Tuning a minibinder against a beetle pyroglutamyl-peptidase 1-like protein

The target is a pyroglutamyl-peptidase 1-like protein from Atheta coriaria, or possibly one domain of it: MLEKTILVTGFGPFRDHDINASWQAVQLLDASDFAGYKLVKHEVPVTYDYIDKNIARLWEEHKPIFVLHVGLAEGVNVVRLESLARRKFYQKADASGALHPTEEVCPADKGPLVHIPQIDVGRIVGELDSDQLRFIESTEAGLYLCEYIFYTSMNIDNSRILFTHVPNVDEPYSVEELARGLTMIIHSALQQLEENENNNDK

The starting design is a 76-residue helical minibinder: MAKLTPEEAIEKLKKKLVEEGLISEKSADLLIKRVYKNYGPGASDKVIDSLKRLLDQVDPKYIEIVEEFIEEYKAQ

A model of the two together, with the target as the first chain:
Amino acid sequence: MLEKTILVTGFGPFRDHDINASWQAVQLLDASDFAGYKLVKHEVPVTYDYIDKNIARLWEEHKPIFVLHVGLAEGVNVVRLESLARRKFYQKADASGALHPTEEVCPADKGPLVHIPQIDVGRIVGELDSDQLRFIESTEAGLYLCEYIFYTSMNIDNSRILFTHVPNVDEPYSVEELARGLTMIIHSALQQLEENENNNDK
Amino acid sequence: MAKLTPEEAIEKLKKKLVEEGLISEKSADLLIKRVYKNYGPGASDKVIDSLKRLLDQVDPKYIEIVEEFIEEYKAQ
């Protein structure tokens, strides 16, 4: 039987970040915490071109049962789960200095203006938020590469995808604490996916 | 004409937003379901407000379409 794949991405270097905290946390995810699944980790360059050319390929190649994209949110001190992404208004230059030629992930006939994930973000936040590790829900992913990749993946399949913004390492959480938070998110999402499959198999 | 129930008004607004390409029908249904979960089955005004908030992130012309609908609903 084919092994069920979890695909997790973090972002590559950008501006003052020689090593992006999102990628650092993803690298610490331990395959032993996901027995019965194959854990695939990818570093994503902070460029529109890479996302346009490669994210659909990752979905097709790995056929993941769950995708988690992870990005760094500077100036925050909590773990954020994003609950929507917009198709248009991408006006900032990426890490290569390139502007997006149309400022949109896709033309209007290829996707709605807004996607939301089918996995219940509010439920995850309610389950996981604690004094030891704070989680919040957000509707503002920032209209940059984080929101861009989130919309891109949801436009492929919004039923098995989430996006998490993490704070910078040690501001206030260690990279180990961030990785544990990602593990907790993945476990909660997988539980919802199992519930949804059981309801739909009849 | 017969007055719309709150549920009928929400369905009509949802249909308009989907026709305009703002949100998929599946995503709209999820949003509506989650608002009722959070505020209870009598929270139709909260559902309408949540659908309107999606529009705050979009082109003003879509906001006008929804606001015209909301005013017509409240005027009945």
């Amino acid at each position: 039987m084919l092994e069920k794949t979890i695909l997790v991405t973090g972002f590559g270097p950008f501006r003052d970040h020689d090593i992006n905290a999102s990628w650092q946390a993803v690298q610490l995810l331990d395959a032993s915490d996901f027995a019965g699944y194959k854990l695939v980790k990818h570093e994503v360059p902070v460029t529109y071109d890479y996302i346009d050319k490669n994210i659909a390929r990752l979905w097709e190649e790995h056929k993941p049962i769950f995708v988690l994209h992870v990005g760094l949110a500077e100036g925050v001190n909590v773990v954020r789960l994003e609950s929507l992404a917009r198709r248009k208004f991408y006006q900032k230059a990426d890490a290569s200095g390139a502007l997006h030629p149309t400022e949109e992930v896709c033309p209007a006939d290829k996707g709605p203006l807004v996607h939301i994930p089918q996995i219940d973000v509010g439920r995850i936040v309610g389950e996981l938020d604690s004094d030891q590790l704070r989680f919040i829900e957000s509707t503002e992913a920032g209209l940059y590469l984080c929101e861009y990749i989130f919309y891109t993946s949801m436009n492929i399949d919004n039923s098995r995808i989430l996006f998490t913004h993490v704070p910078n390492v040690d501001e206030p959480y260690s990279v180990e604490e961030l990785a544990r938070g990602l593990t907790m998110i993945i476990h909660s999402a997988l539980q919802q996916l199992e519930e949804n499959e059981n309801n739909n198999d009849k | 004409m017969a007055k719309l129930t709150p549920e009928e008004a929400i369905e009509k607004l949802k249909k308009k937003l989907v026709e305009e390409g703002l949100i998929s029908e599946k995503s709209a249904d999820l949003l509506i379901k989650r608002v009722y979960k959070n505020y209870g089955p009598g929270a139709s005004d909260k559902v309408i407000d949540s659908l309107k908030r999606l529009l705050d992130q979009v082109d003003p012309k879509y906001i006008e379409i929804v606001e015209e609908f909301i005013e017509e609903y409240k005027a009945q």

All the structures and binding changes here come from computation, with nothing measured.

The binder sits against a surface made mostly of loops. Its own loop at Gly21 and Leu22 hydrogen-bonds, backbone to backbone, with target Leu113 and Val114. Its second helix runs along target Ile116 to Asp120, and its third reaches target Leu84 and Glu140. Below, residues numbered up to 76 are the binder's and higher ones are the target's. Each step modifies the current lead, initially the starting design.

Step 1. Gly21Tyr, Ile23Lys and Ser27Phe go in together. Gly21 makes a backbone hydrogen bond with target Leu113, Ile23 grazes Pro112 and Val114, and Ser27 rests on Ile116. What happens to predicted binding is that it goes down. The variant has no reliable placement on the target, so there are no new contacts to read. Two rings replacing tiny residues could crowd the interface, but no swap is isolated.

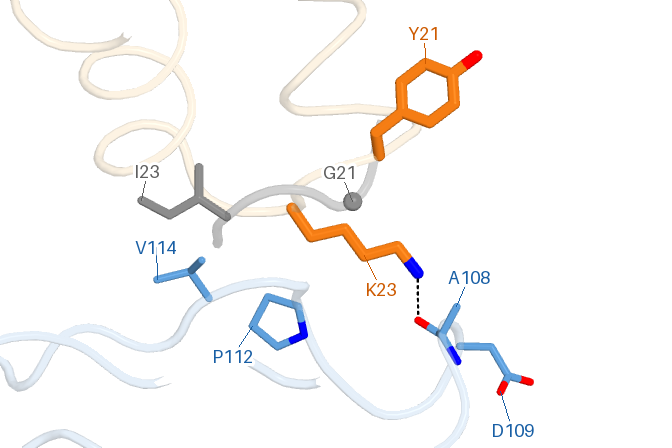
Gly21Tyr and Ile23Lys near target Pro112 and Val114, with old side chains gray, new ones orange and target residues blue. Only one of the repeated predictions is pictured each time, with dashes for its possible hydrogen bonds; the description keeps to bonds found in a majority of the models.

Step 2. The swaps are Leu22Ser, Lys26Arg and Lys37Tyr. Leu22 lies against target Leu113 besides making its backbone bonds, Lys26 leans on Gln118, and Lys37 forms a salt bridge with Asp120. I'd call the set a predicted loser for binding the target. No convincing complex emerges. Serine offers little nonpolar surface and tyrosine has no charge to pair with aspartate, so either might contribute.

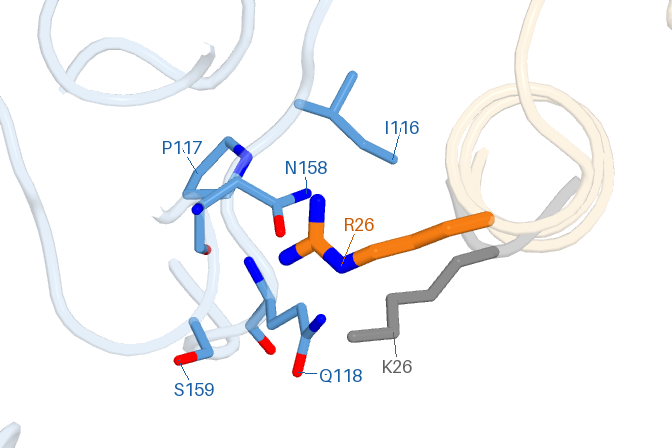
Lys26Arg, overlaid on the starting pose, near target Ile116, Gln118 and Asn158.

Step 3. Next come Leu22Asn, Leu30Val and Leu31Asn. These leucines respectively touch target Leu113, touch Gln118 and brush Ile116. The computed affinity trails that of the current lead, and the docking is uncertain. Putting polar amides beside nonpolar target residues is a plausible cost, though the result says little about any one swap.

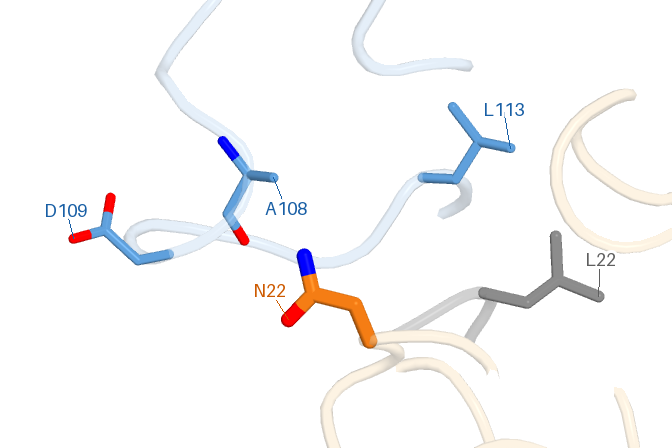
Leu22Asn, overlaid on the starting pose, near target Ala108, Asp109 and Leu113.

Step 4. Arg34Pro is tried alone. Arg34 hydrogen-bonds to the backbone of target Pro117, Gln118 and Ile119, and lies against Asp120. Predicted binding goes down, with no dependable bound arrangement. Proline cannot donate those hydrogen bonds and tends to disrupt helices, so both the contacts and the helix presenting them may suffer.

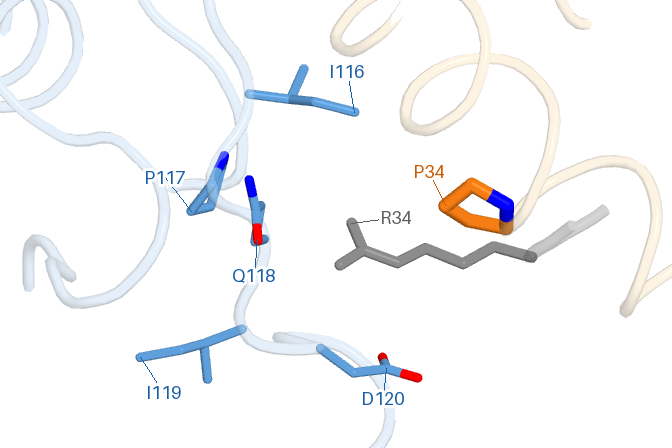
Arg34Pro, overlaid on the starting pose, beside target Ile116 through Asp120.

Step 5. This one combines Gly21Tyr, Lys26Ile and Leu31Glu. Gly21 bonds to the backbone of target Leu113, Lys26 contacts Gln118, and Leu31 just reaches Ile116. Going by the prediction, I'd call it a loser, and its position on the target is unresolved. The loop may need glycine's flexibility, or a charge may be unwelcome beside Ile116. The two cannot be separated here.

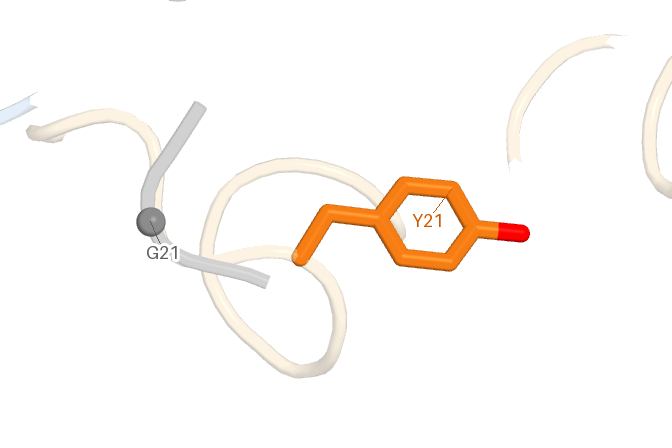
Gly21Tyr, overlaid on the starting pose, with no target residue close enough to draw.

Step 6. Arg34Trp replaces the arginine that bonds to the target backbone from Pro117 to Ile119. The expected affinity falls short of the current lead's, and no trustworthy pose results. Tryptophan is far more at home in a helix than proline, so the two results together suggest that arginine's reach, charge and hydrogen-bond donors matter in themselves.

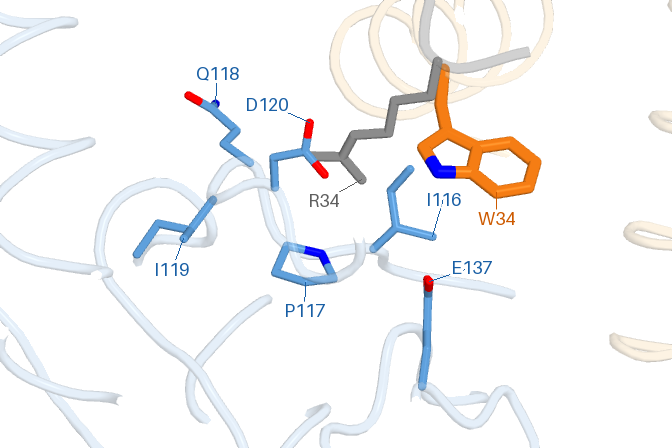
Arg34Trp, overlaid on the starting pose, near target Gln118, Asp120 and Glu137.

Step 7. Lys37Gly, Leu54Phe and Gln57Lys arrive together. Lys37 pairs with target Asp120, Leu54 sits against Leu84, and Gln57 hydrogen-bonds to Glu140. What happens to modelled binding is that it drops, leaving no credible complex to inspect. Glycine gives up the salt bridge and may loosen the helix, but the other two swaps could matter as much.

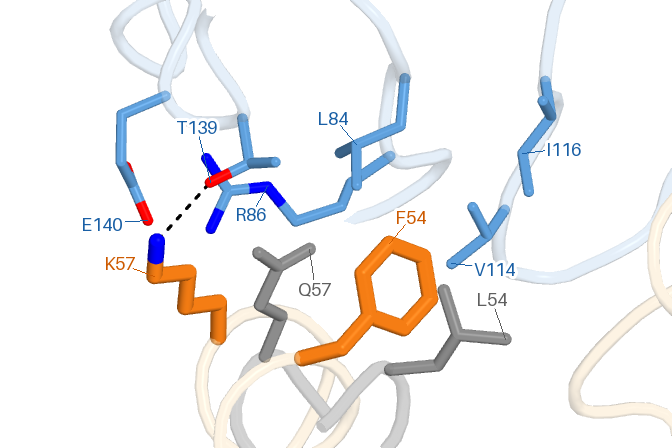
Gln57Lys and Leu54Phe near target Leu84, Val114, Thr139 and Glu140.

Step 8. The swaps are Ala2Glu, Ser27Met and Asp59Tyr. Ala2 has no persistent target contact, Ser27 touches Ile116, and Asp59 skims Lys88 and Phe89. I'd call this a loser for predicted binding, and the binder finds no clear seat. As in step 1, position 27 grows, which hints at limited room, although removing a negative charge near target Lys88 is another candidate.

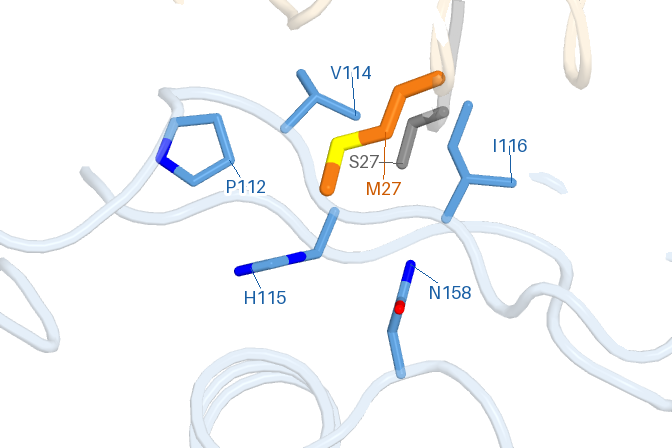
Ser27Met near target Val114, His115, Ile116 and Asn158.

Step 9. Lys26Glu reverses the charge of a residue resting on target Gln118. The predicted affinity roughly equals that of the current lead. Glu26 keeps the contact and adds a hydrogen bond to Gln118, perhaps worth little because water competes for the same groups. The swap is not kept, so the starting design remains the lead.

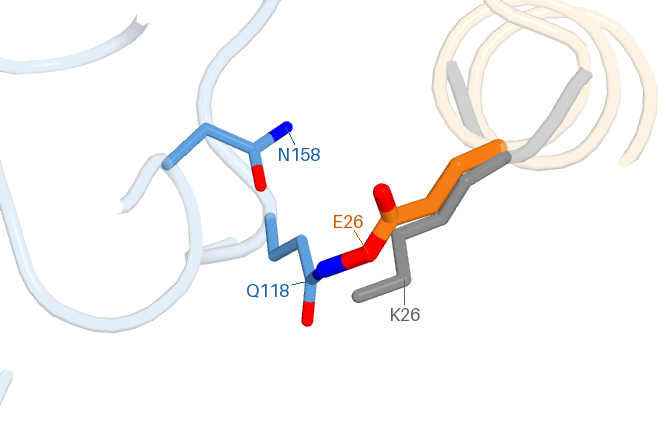
Lys26Glu beside target Gln118 and Asn158.

Step 10. Leu30Val comes with Asp56Glu and Glu71Lys. Leu30 lies against target Gln118, while the other two have no regular target contact. What happens to predicted binding is that it goes up sharply, and all three swaps enter the new lead. Val30 still touches Gln118, and Glu56 and Lys71 stay out of contact. Elsewhere, Ile23 settles against target Val114, Ser27 hydrogen-bonds to the Ile116 backbone, and Gln57 gains a bond to Thr139. The shorter valine may let the helix sit closer, but it also appeared in the weaker step 3 variant, and none of these swaps is tested alone.

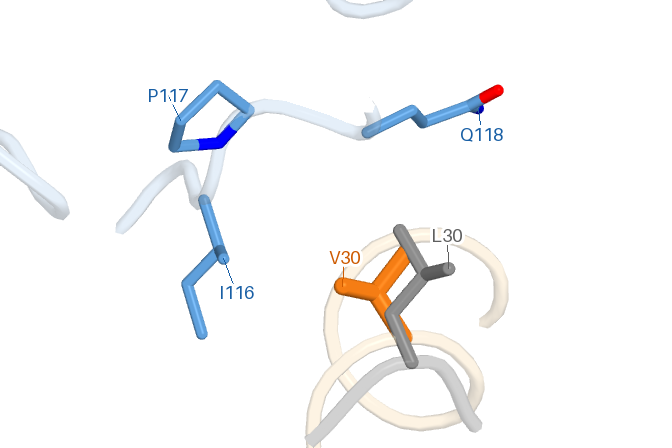
Leu30Val beside target Ile116, Pro117 and Gln118.

Step 11. Leu22Tyr changes a residue that now rests on target Leu113 and bonds to the Val114 backbone. I'd call it a heavy loser for predicted binding. Tyr22 makes backbone hydrogen bonds to both Leu113 and Val114, but the side-chain packing is gone. Backbone pairing seems insufficient on its own, and the rigid, polar-tipped ring probably fits this spot less well than leucine.

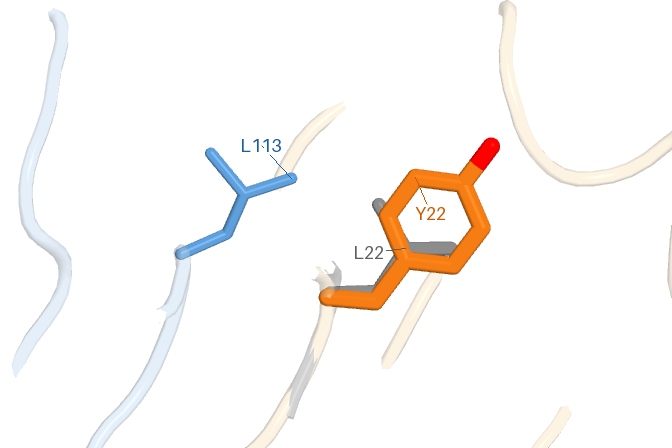
Leu22Tyr next to target Leu113.

Step 12. Leu31Ser, Lys33Asp and Arg34Gln all alter the second helix. Leu31 presses on target Ile116, Lys33 has no lasting contact, and Arg34 bonds to the Gln118 backbone and forms a salt bridge with Asp120. The computed affinity lags far behind the current lead's, with no believable docking. Losing two positive charges and adding a negative one near Asp120 likely hurts, as may the loss of leucine's nonpolar contact.

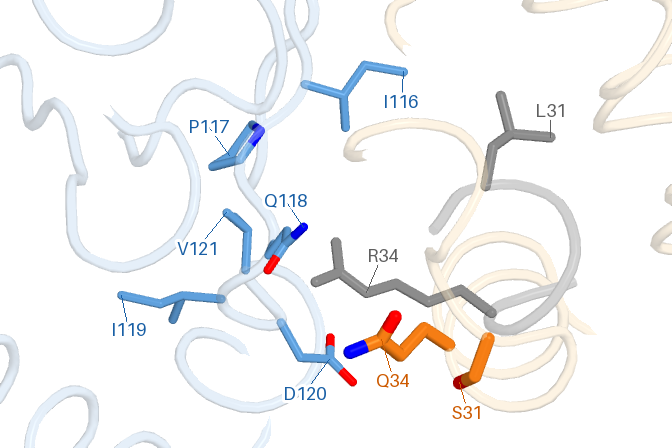
Arg34Gln and Leu31Ser along target Ile116 through Val121.

Step 13. Leu31Tyr alone changes the leucine lying against target Ile116. Predicted binding goes down. Tyr31 still contacts Ile116, but binder Leu54 loses its packing against target Val114. My inference is that the larger ring keeps its own contact while nudging the neighboring helix out of place.

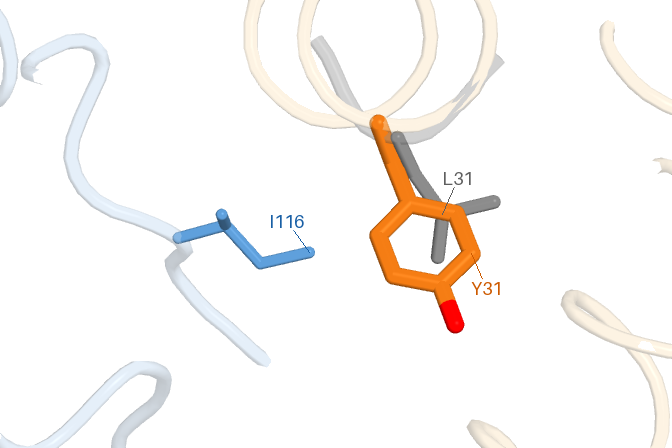
Leu31Tyr next to target Ile116.

Step 14. Ser27Ile replaces a serine that both touches target Ile116 and hydrogen-bonds to its backbone. I'd call it a major loser for modelled binding, and no reliable pose survives. Isoleucine looks like a natural partner for Ile116, but it lacks the hydroxyl and needs more room. Together with the phenylalanine and methionine variants, this points to a tight spot suited to a small polar residue.

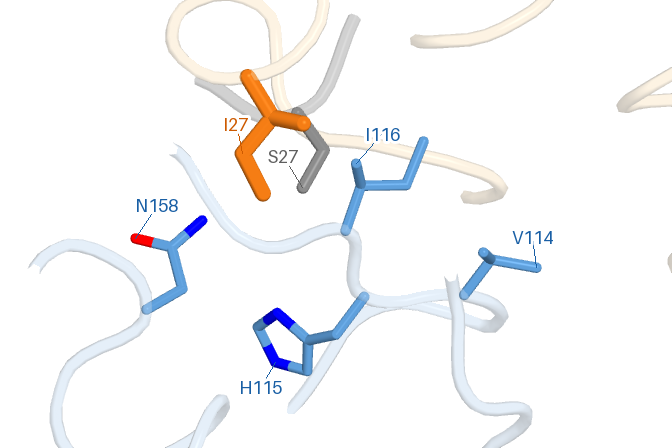
Ser27Ile near target Val114, His115, Ile116 and Asn158.

Step 15. Tyr62Met changes a fourth-helix residue that sits against target Leu113. The predicted affinity exceeds that of the current lead, so Met62 is carried forward. It makes only glancing contact with Leu113, and binder Lys61 is no longer close to the like-charged target Lys88. The flexible methionine may allow a small adjustment that eases this repulsion.

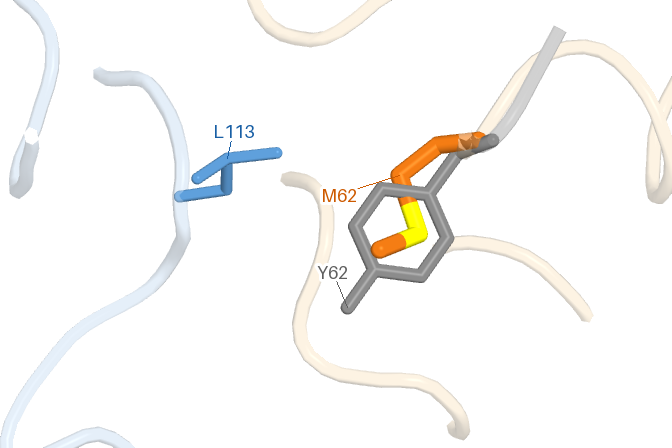
Tyr62Met next to target Leu113.

Step 16. The swaps are Leu22Ala, Arg34Leu and Gln57Arg. Leu22 pairs with the backbone of target Leu113 and Val114, Arg34 now bridges Asp120 and Glu137, and Gln57 hydrogen-bonds to Thr139 and Glu140. What happens to expected binding is that it falls steeply. Ala22 keeps the backbone bonds, but Leu34 has no steady partner. Arg57 bonds to target Arg86 and Thr139 and forms a salt bridge with Glu140, while Met62 sits more firmly on Leu113. Those contacts apparently cannot compensate. Given steps 4 and 6, I suspect losing Arg34, though it is not isolated here.

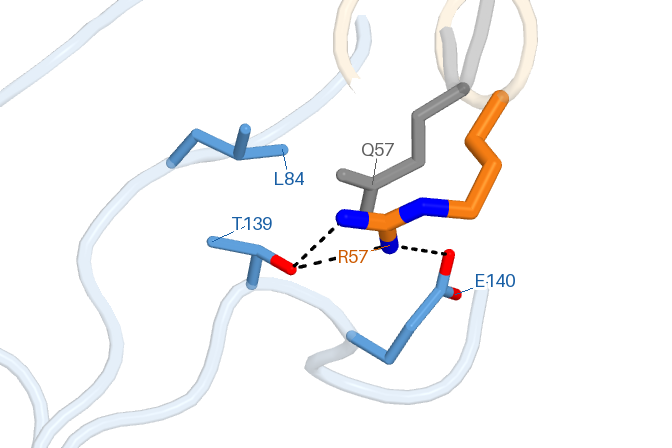
Gln57Arg near target Leu84, Thr139 and Glu140.

Step 17. Asn38Lys alters a second-helix residue with no consistent target contact. I'd call it a predicted loser for binding. Lys38 makes no steady contact either, but Arg34 gives up its salt bridge with target Glu137 and gains bonds to the Pro117 and Gln118 backbone. A new positive charge one helical turn away may push the arginine into a less useful position.

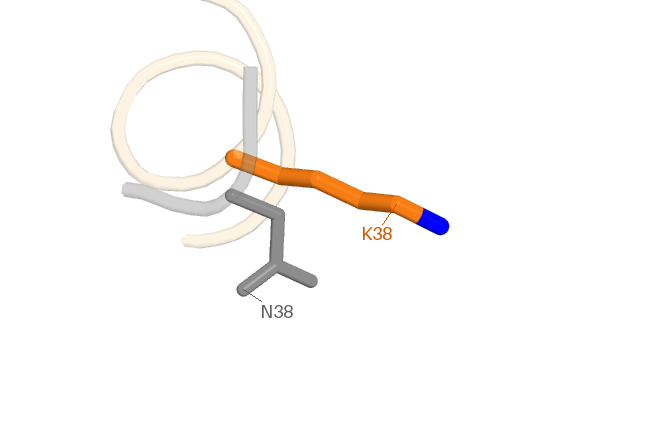
Asn38Lys, with no target residue close enough to draw.

Step 18. Gln57Lys is combined with Ile63Leu and Phe69Tyr. Gln57 bonds to target Glu140 and to both the side chain and backbone of Thr139, while Ile63 and Phe69 have no stable target contact. The modelled affinity trails the current lead's by a wide margin. Lys57 forms a salt bridge with Glu140 and still bonds to Thr139, though not to its backbone. Leu63 and Tyr69 stay out of contact, and Leu31 comes off target Ile116. Glutamine, which both donates and accepts hydrogen bonds, may fit better than lysine, or the other swaps may disturb the binder's fold.

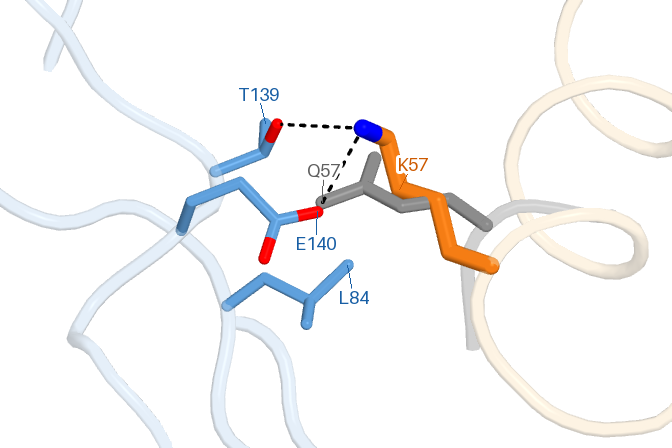
Gln57Lys near target Leu84, Thr139 and Glu140.

The best design overall is the step 15 variant, carrying Leu30Val, Asp56Glu, Tyr62Met and Glu71Lys: MAKLTPEEAIEKLKKKLVEEGLISEKSADVLIKRVYKNYGPGASDKVIDSLKRLLEQVDPKMIEIVEEFIKEYKAQ

It is predicted to bind far better than the starting design, and its modelled interface is a confident one.

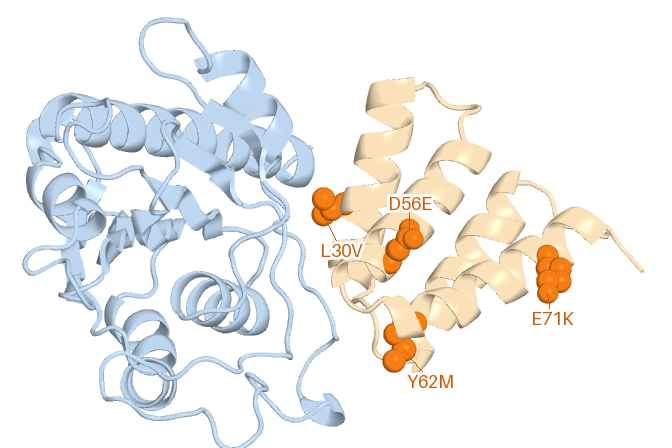
The whole final complex, with the target pale blue, the binder pale orange and the side chains that differ from the start as orange spheres.

So what does this target want? The predictions favor a binder that follows the Leu113 to Asp120 stretch closely. Gly21 and Leu22 pair with its backbone, while Ile23, Val30, Leu31, Leu54 and Val58 put aliphatic side chains against target Leu113, Val114 and Ile116. Position 27 is best left a small serine that can bond to the Ile116 backbone. Methionine is favored over tyrosine at 62, and 26 accepts lysine or glutamate.

Around that patch, the predictions favor arginine at 34, bridging target Asp120 and Glu137. The best design also has Lys37 paired with Asp120, Gln57 bonded to Thr139 and Glu140, and Asp59 paired with Lys88, though these three were only changed alongside other residues. They disfavor tyrosine at 22 or 31, bulk at 27, replacing Arg34, and adding a lysine near it at 38. A new hydrogen bond or salt bridge does not by itself mean better predicted binding, so check what each swap does to the surrounding contacts.